Side-chain replacements in a minibinder against a DUF5680 domain

The binder covers a surface made up of an exposed β-strand edge, the loops at either end and a neighbouring helix, where aromatic and aliphatic side chains lie among charged ones. The target is a DUF5680 domain-containing protein from Betaproteobacteria, and the binder has 65 residues.

Target sequence: MQLLSYLGKPLKSDEVIELLERFDMQVVYEFDRLHEDSPDAYYASAYDGGFQCGFNEHQVLNVIWTYVSPAEGHAAVDLATLGTPAFDRFALARDYAQHKGIRTTQSQSGDGWIRFEYDTAWVHYEFTEGRLTRVTLSRPNP

Starting binder sequence: VIRVEDFDDVLDPEVLDALLALLDDDDEVLSLDVEVSDDGESYDVEVLLRTPRRRIRFHFRRRRR

Predicted starting complex, target first:
Amino acid sequence: MQLLSYLGKPLKSDEVIELLERFDMQVVYEFDRLHEDSPDAYYASAYDGGFQCGFNEHQVLNVIWTYVSPAEGHAAVDLATLGTPAFDRFALARDYAQHKGIRTTQSQSGDGWIRFEYDTAWVHYEFTEGRLTRVTLSRPNP
Amino acid sequence: VIRVEDFDDVLDPEVLDALLALLDDDDEVLSLDVEVSDDGESYDVEVLLRTPRRRIRFHFRRRRR
């Protein structure tokens, strides 16, 4: 299983339905019919899997939050399931991106986060007290 | 096959609209199970669709602003 590969898939696709069943996920459907400029949104948490999916108003999976450090009721994610390299330290992520020529942005002060900006996906690595705590997988410009 | 619009006298109109927006024209609903929270503000909805046959559990929630 590679979580990165789910980006861009429809909520009702066979692949996403299989994911929802595998991790016993419920889809939270948020709407507001009183405010016409409020787009629908969908969220599904895999608490034991350590990740949460977000879908846009067109039911397209556009973001996956993964918790390397347990949070928000989620267990720690299995890093082998991300579909992208994981890095224990900021400097390792930075050096890897420089070596591979990957376009990045990063936090302005200190070693808080670095984001790899591929043409079809962004991968955001967040570090807390020098250790990897979250990896967010998203379509560009979420 | 269940027609969601037939629930217009049972479901809150905003919830019915959300259900209709959720389902595509091609979705055939085989069963629909709705459970309303004690405060009436959220809904647990289980939908069984025919093709492909799949069961999806939803939690409908109005966005607070």

All structures and binding outcomes described here are computed predictions, and none has been measured.

In the starting model, the binder's third strand pairs with target Val27, Tyr29 and Phe31 through backbone hydrogen bonds, and its second helix lies over target Tyr29 and Phe31. Each candidate is compared with the template, the best design up to that point.

I56L/R62A/R63P is predicted to destabilize the complex greatly. The candidate cannot be placed reliably, so only the old contacts are informative. Binder Ile56 rests on target Ile17, and Arg62 on target Phe31. Binder Arg63 forms a salt bridge with target Glu30 and pairs with the Phe31 backbone. Proline has no amide hydrogen and alanine offers little surface, so the end of the strand may lose its hold.

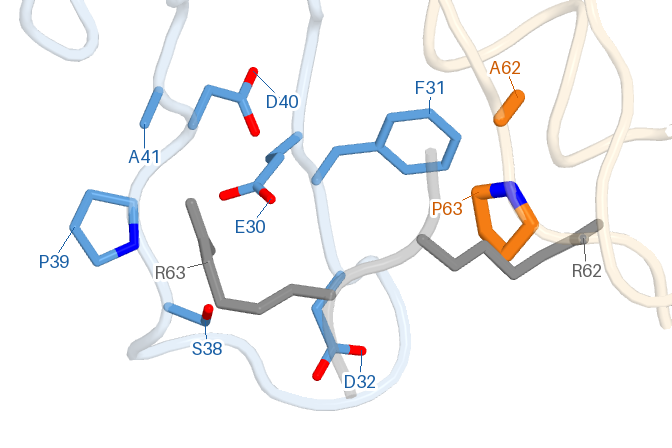
R63P and R62A, overlaid on the template's pose near target Glu30, Phe31 and Ser38, with old side chains gray, new ones orange and target residues blue. These views use one predicted model apiece and draw its polar contacts as dashes; a bond that most other predictions lack is treated as absent in the text.

For E14K/R62K, the prediction is a less stable complex, again without a dependable binding geometry. In the template, binder Glu14 lies against target Phe31 and Arg33 and hydrogen-bonds to the Arg33 backbone. Lysine would escape the like charge of target Asp32 but might be repelled by Arg33. Lys62 keeps its charge while giving up the flat guanidinium group, which may suit the Phe31 ring better.

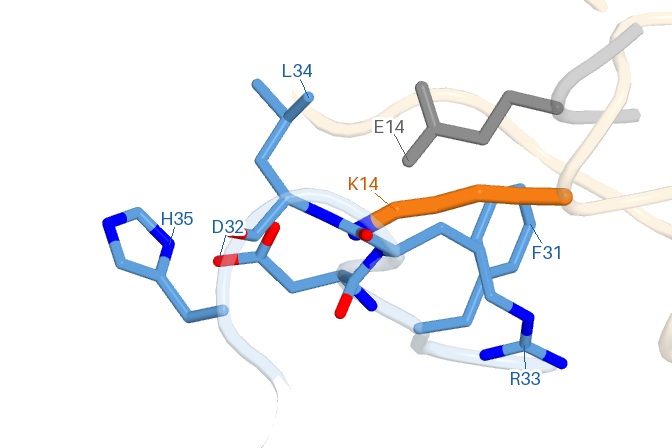
E14K, overlaid on the template's pose beside target Phe31, Asp32 and Arg33.

L23H/R57Q/F60M is predicted to destabilize the complex. Binder Arg57 forms a salt bridge with target Asp24, hydrogen-bonds to the backbone of Asp24 and Met25, lies along Gln26 and pairs with Val27. The shorter, neutral Gln57 only grazes Val27. This is the likeliest cause, since Met60 still covers target Tyr29 and Phe31 and binder position 23 remains peripheral.

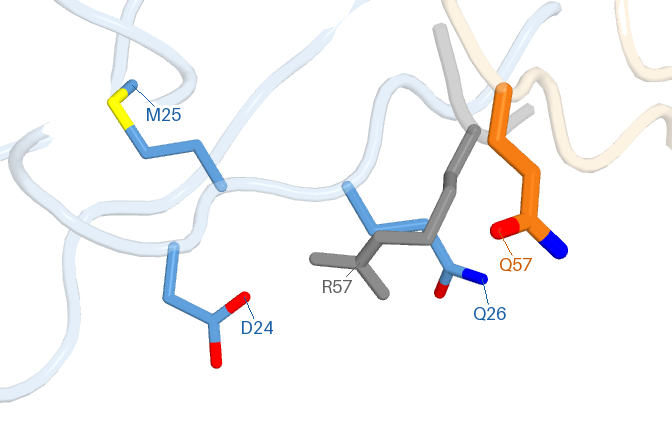
R57Q with target Asp24, Met25 and Gln26.

D8A/E28S/R61V is predicted to stabilize the complex and becomes the template. Binder Val61 gives up the arginine's salt bridge to target Glu30 but preserves backbone pairing with Tyr29 and Phe31. Valine favors β-structure and may firm up the strand. Binder Asp12 and Val15 now meet target Phe31, while Asp17 loses its salt bridge to target Arg33. Binder positions 8 and 28 stay clear of the target, though their contribution cannot be separated from that of Val61.

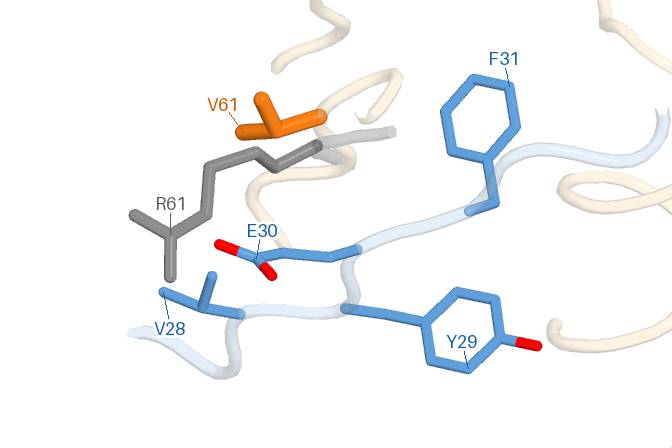
R61V beside target Tyr29, Glu30 and Phe31.

A large predicted destabilization follows R55H/H59W/R62L. Binder His59 lies against target Gln26 and Val28 and pairs with Val27 and Tyr29, whereas Trp59 retains only the pairing with Val27. The binder shifts, and Leu62 meets target Tyr29 instead of Phe31. The bulky indole may fit poorly along the strand edge. Binder position 55 loses a contact that was already marginal.

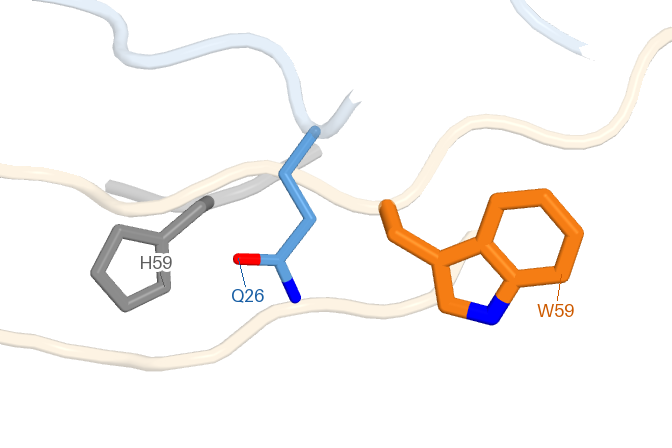
H59W near target Gln26, with the template overlaid on the candidate's pose.

R54E/F58V/R65P leaves predicted stability essentially unchanged, and the template is kept. Binder Glu54 still contacts target Ile17, but loses the salt bridge to Glu21 and sits near the like-charged Asp14. Val58 keeps target Val27 while losing Leu11, and Pro65 has only a faint contact with target His35. A new salt bridge between binder Arg50 and target Asp14 may offset these losses.

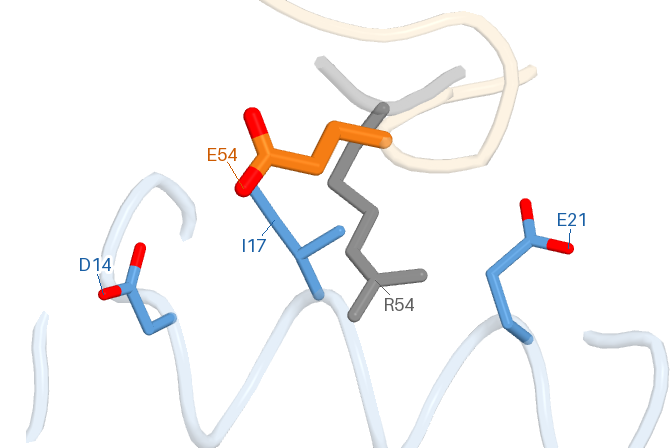
R54E among target Asp14, Ile17 and Glu21.

With E14D/F60L, the complex is predicted to gain stability, and both replacements are carried forward. Binder Asp14 contacts target Leu34 in place of the glutamate's contacts with Phe31, Asp32 and Arg33. Leu60 covers target Tyr29 and Phe31, as phenylalanine did. Binder Ala18 regains Phe31, and the backbones of Ala21 and Leu22 hydrogen-bond to target Gln59 and Lys12, respectively. The smaller side chains may let the helix settle differently.

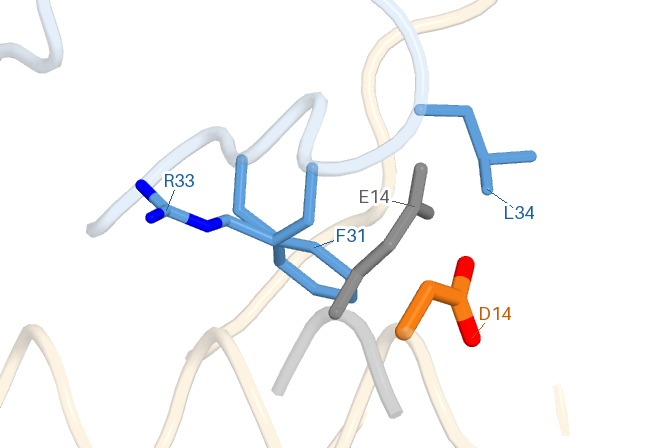
E14D near target Phe31, Arg33 and Leu34, with the template overlaid on the candidate's pose.

A21V/R57P/H59E is predicted to destabilize the complex severely. Binder Pro57 still pairs with target Val27 and contacts Gln26, but cannot supply the arginine's bonds to Asp24 and Met25. Glu59 keeps its backbone pairing yet loses target Val28, and Val21 stays on target Tyr29 without the hydrogen bond to Gln59. Trading a positive charge for a negative one along this strand probably suits the acidic surface poorly.

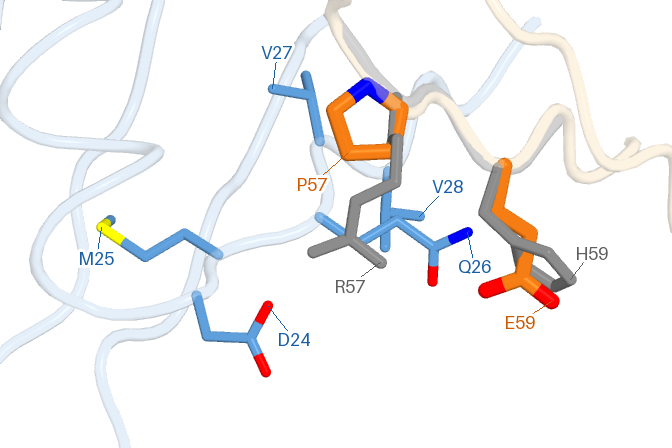
H59E and R57P along target Asp24 to Val28.

The R54I/L60I candidate is also predicted to form a far less stable complex, and no trustworthy placement emerges. In the current template, binder Arg54 forms salt bridges with target Asp14 and Glu21, which isoleucine cannot make. Because the earlier Glu54 candidate held up, charge loss alone is an incomplete explanation. A nonpolar group among these acids may be costly, or β-branched Ile60 may fit target Tyr29 and Phe31 less well than leucine.

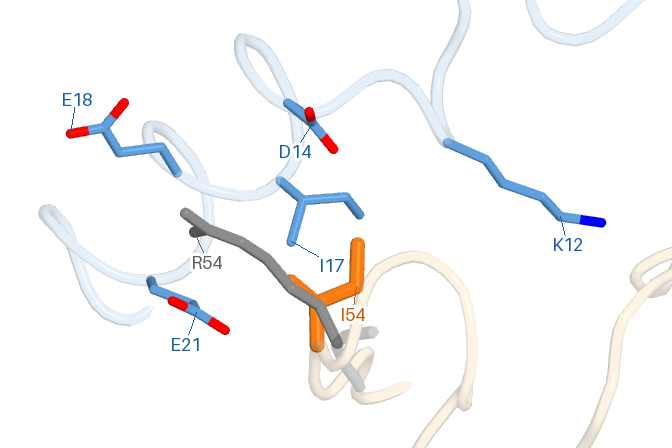
R54I near target Asp14, Ile17, Glu18 and Glu21.

P52E/R54L/I56T brings a steep drop in predicted stability. Binder Glu52 leaves target Asp14 and Ile17, and Leu54 keeps Ile17 but has no salt bridges. Thr56 also retains Ile17 while losing the isoleucine's reach to target Leu11 and Lys12. New salt bridges elsewhere, to target Lys12 and Arg33, apparently do not make up for thinner nonpolar cover and poorer charge matching at the target helix.

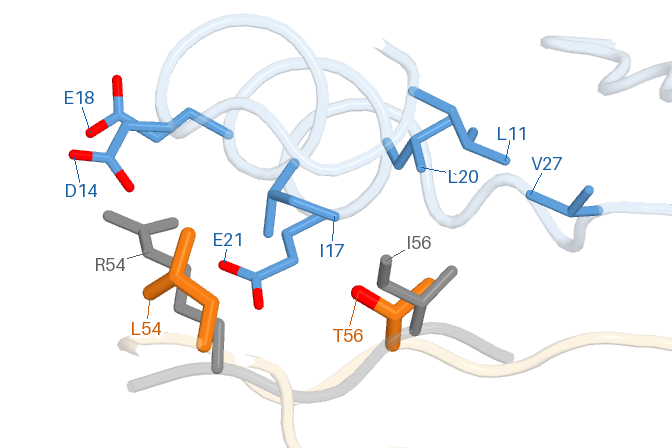
R54L and I56T with target Leu11, Asp14, Ile17 and Glu21.

L22H/P52V is predicted to make the complex less stable. Binder Leu22 rests on target Tyr29 while its backbone hydrogen-bonds to Lys12 and Gln59. His22 exchanges these for contact and a hydrogen bond with target His58, and binder Ala21 loses its bond to Gln59. The polar ring may draw the helix end out of position. Val52 only skims target Asp14 and Ile17.

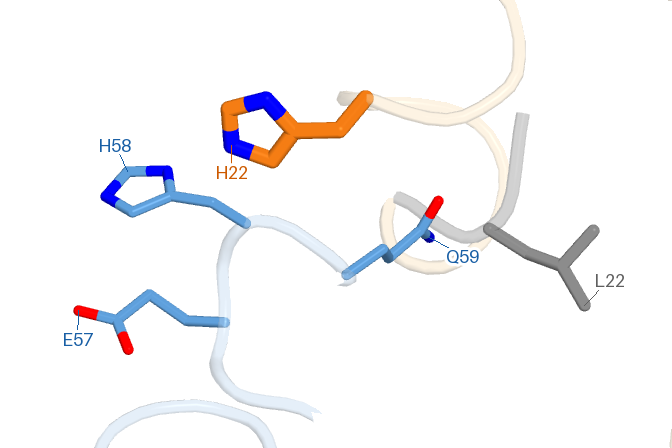
L22H near target His58 and Gln59, with the template overlaid on the candidate's pose.

E46Y/L49M/P52G is predicted to stabilize the complex, so this candidate becomes the template. Binder Met49 keeps the leucine's contact with target Lys12, which binder Val29 now joins. Tyr46 does not engage the target, and Gly52 gives up the proline's contacts. Binder Arg54 loses its salt bridge to target Asp14, and Arg57 its hydrogen bonds to the Asp24 and Met25 backbone. The contacts do not readily explain the gain, which may arise within the binder's own fold.

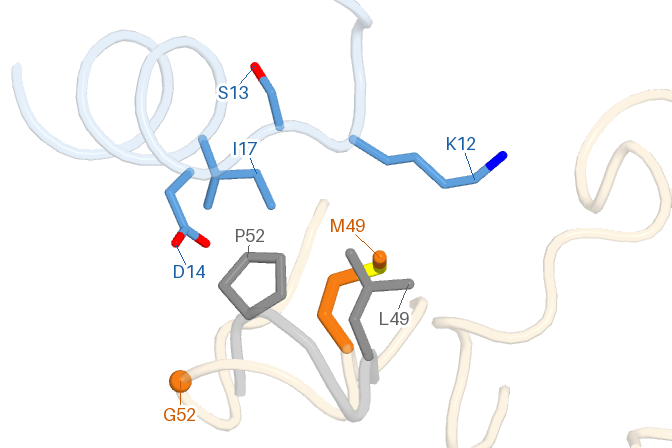
L49M and P52G beside target Lys12, Asp14 and Ile17.

The prediction for V29I/R57N is destabilization. Binder Asn57 maintains backbone pairing with target Val27 but loses the Asp24 salt bridge and the Gln26 contact, and Ile29 no longer meets target Lys12. Asparagine, like glutamine before it, appears to lack the reach and charge that this site favors.

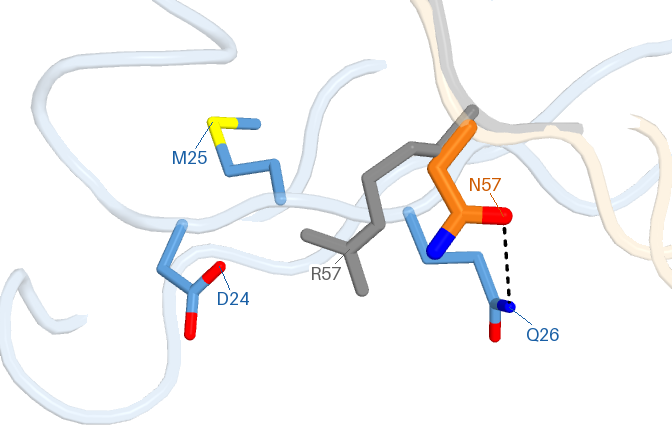
R57N with target Asp24, Met25 and Gln26.

Y43V/L48T has no appreciable effect on predicted stability and is not carried forward. Neither binder position engages the target before or after replacement, and both new residues suit a strand. Contacts elsewhere rearrange, with binder Phe58 gaining target Tyr42 and Val15 losing target Phe31.

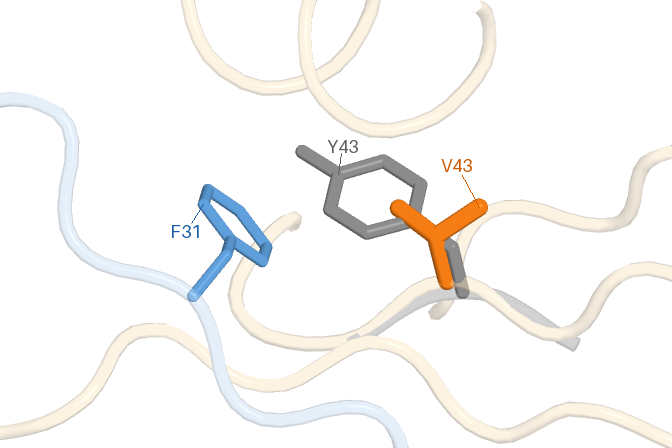
Y43V, with target Phe31 drawn.

Y43A/R63Q is predicted to weaken the complex. Binder Gln63 still pairs with target Phe31 and contacts Asp32, but loses the hydrogen bond to the Glu30 backbone and brings no positive charge to these acids. Binder Leu60 also loses Phe31. Ala43 is away from the target, although it may support the binder's strand less well than tyrosine or valine.

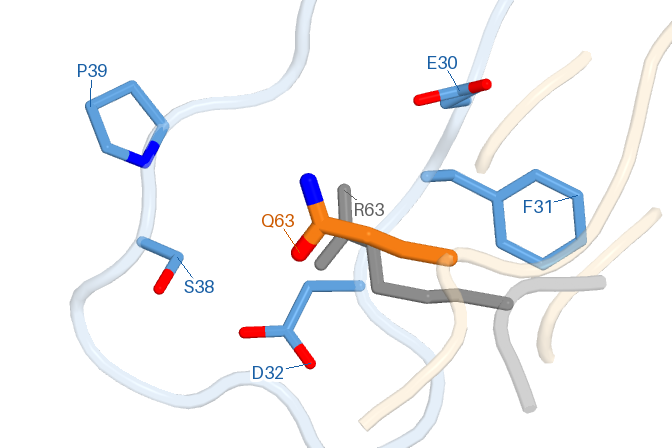
R63Q beside target Glu30, Phe31 and Asp32.

R55S/R57N lowers the predicted stability of the complex. Here binder Asn57 contacts and hydrogen-bonds to target Gln26 and still pairs with Val27, but the Asp24 salt bridge is absent. Ser55, like the arginine, only brushes target Ile17 and Glu21. A neutral hydrogen bond seems a poor substitute for the charge pair, though the loss of charge at position 55 may contribute.

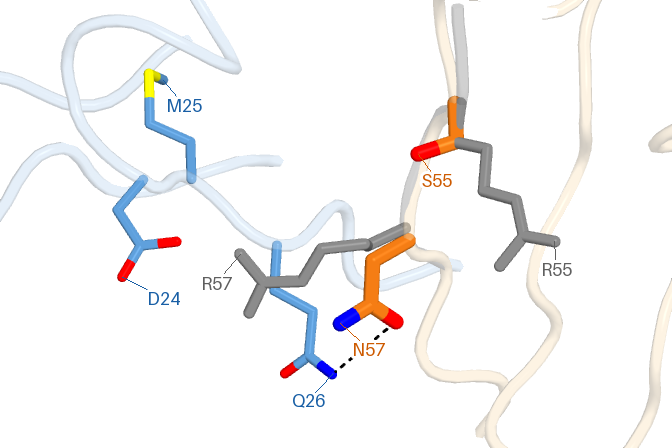
R57N and R55S, with target Asp24, Met25 and Gln26 drawn.

V1R/M49L/R57N is predicted to destabilize the complex strongly. Binder Asn57 is again left with only backbone pairing to target Val27. Leu49 contacts target Lys12 and Ile17, Arg1 stays away from the target, and binder Arg63 loses target Asp32. The missing Asp24 salt bridge fits the direction of the change, but the contacts do not explain why it exceeds that of the other Asn57 candidates.

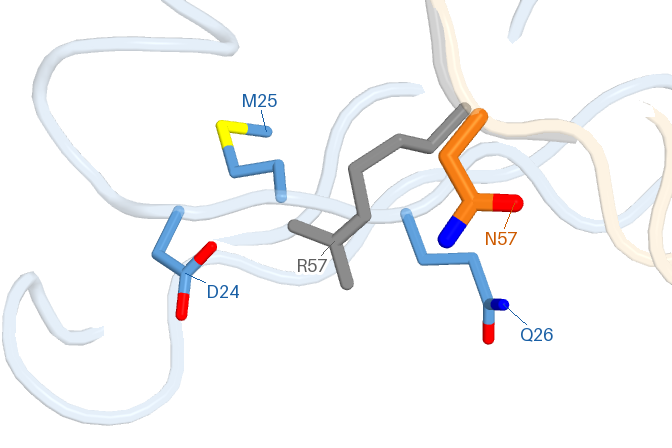
R57N near target Asp24, Met25 and Gln26.

The best design overall carries D8A/E14D/E28S/E46Y/L49M/P52G/F60L/R61V. It is predicted to form a far more stable complex than the starting binder, and its interface is modelled with confidence.

Final binder sequence: VIRVEDFADVLDPDVLDALLALLDDDDSVLSLDVEVSDDGESYDVYVLMRTGRRRIRFHLVRRRR

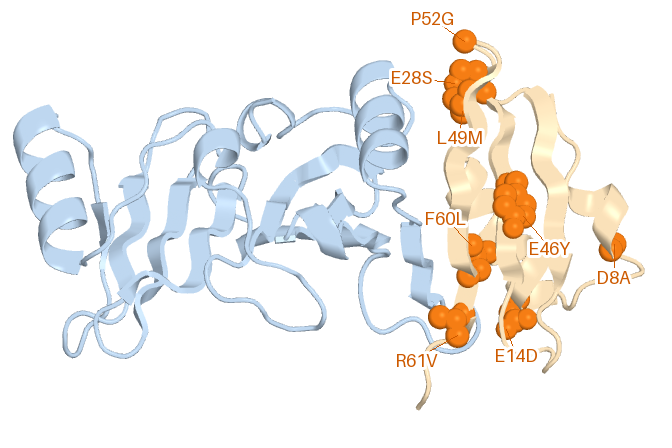
The final complex, with the target pale blue, the binder pale orange and side chains that differ from the start as orange spheres.

The predictions favor a binder that extends the target's sheet, pairing binder positions 57, 59, 61 and 63 with target Val27, Tyr29 and Phe31. Because replacements were always made in groups, preferences at single positions are inferences. The most consistent is arginine at binder position 57, facing target Asp24: every candidate with glutamine, asparagine or proline there is predicted to be less stable. Binder His59 and the arginines at 62 and 63 also appear worth keeping, whereas valine serves at 61 without a salt bridge to target Glu30.

Target Tyr29 and Phe31 favor nonpolar cover, supplied by binder Leu60 and the helix residues Val15, Ala18 and Ala21, with a short acidic residue at binder position 14. Binder Leu22 appears to position the helix end for backbone bonds to target Lys12 and Gln59. Around target Leu11, Lys12 and Ile17, binder Ile56 and Met49 provide nonpolar surface, and position 54 seems to prefer a charged side chain to an aliphatic one. The predictions argue against proline at binder positions 57 and 63, tryptophan or glutamate at 59, isoleucine or leucine at 54, histidine at 22 and lysine at 14.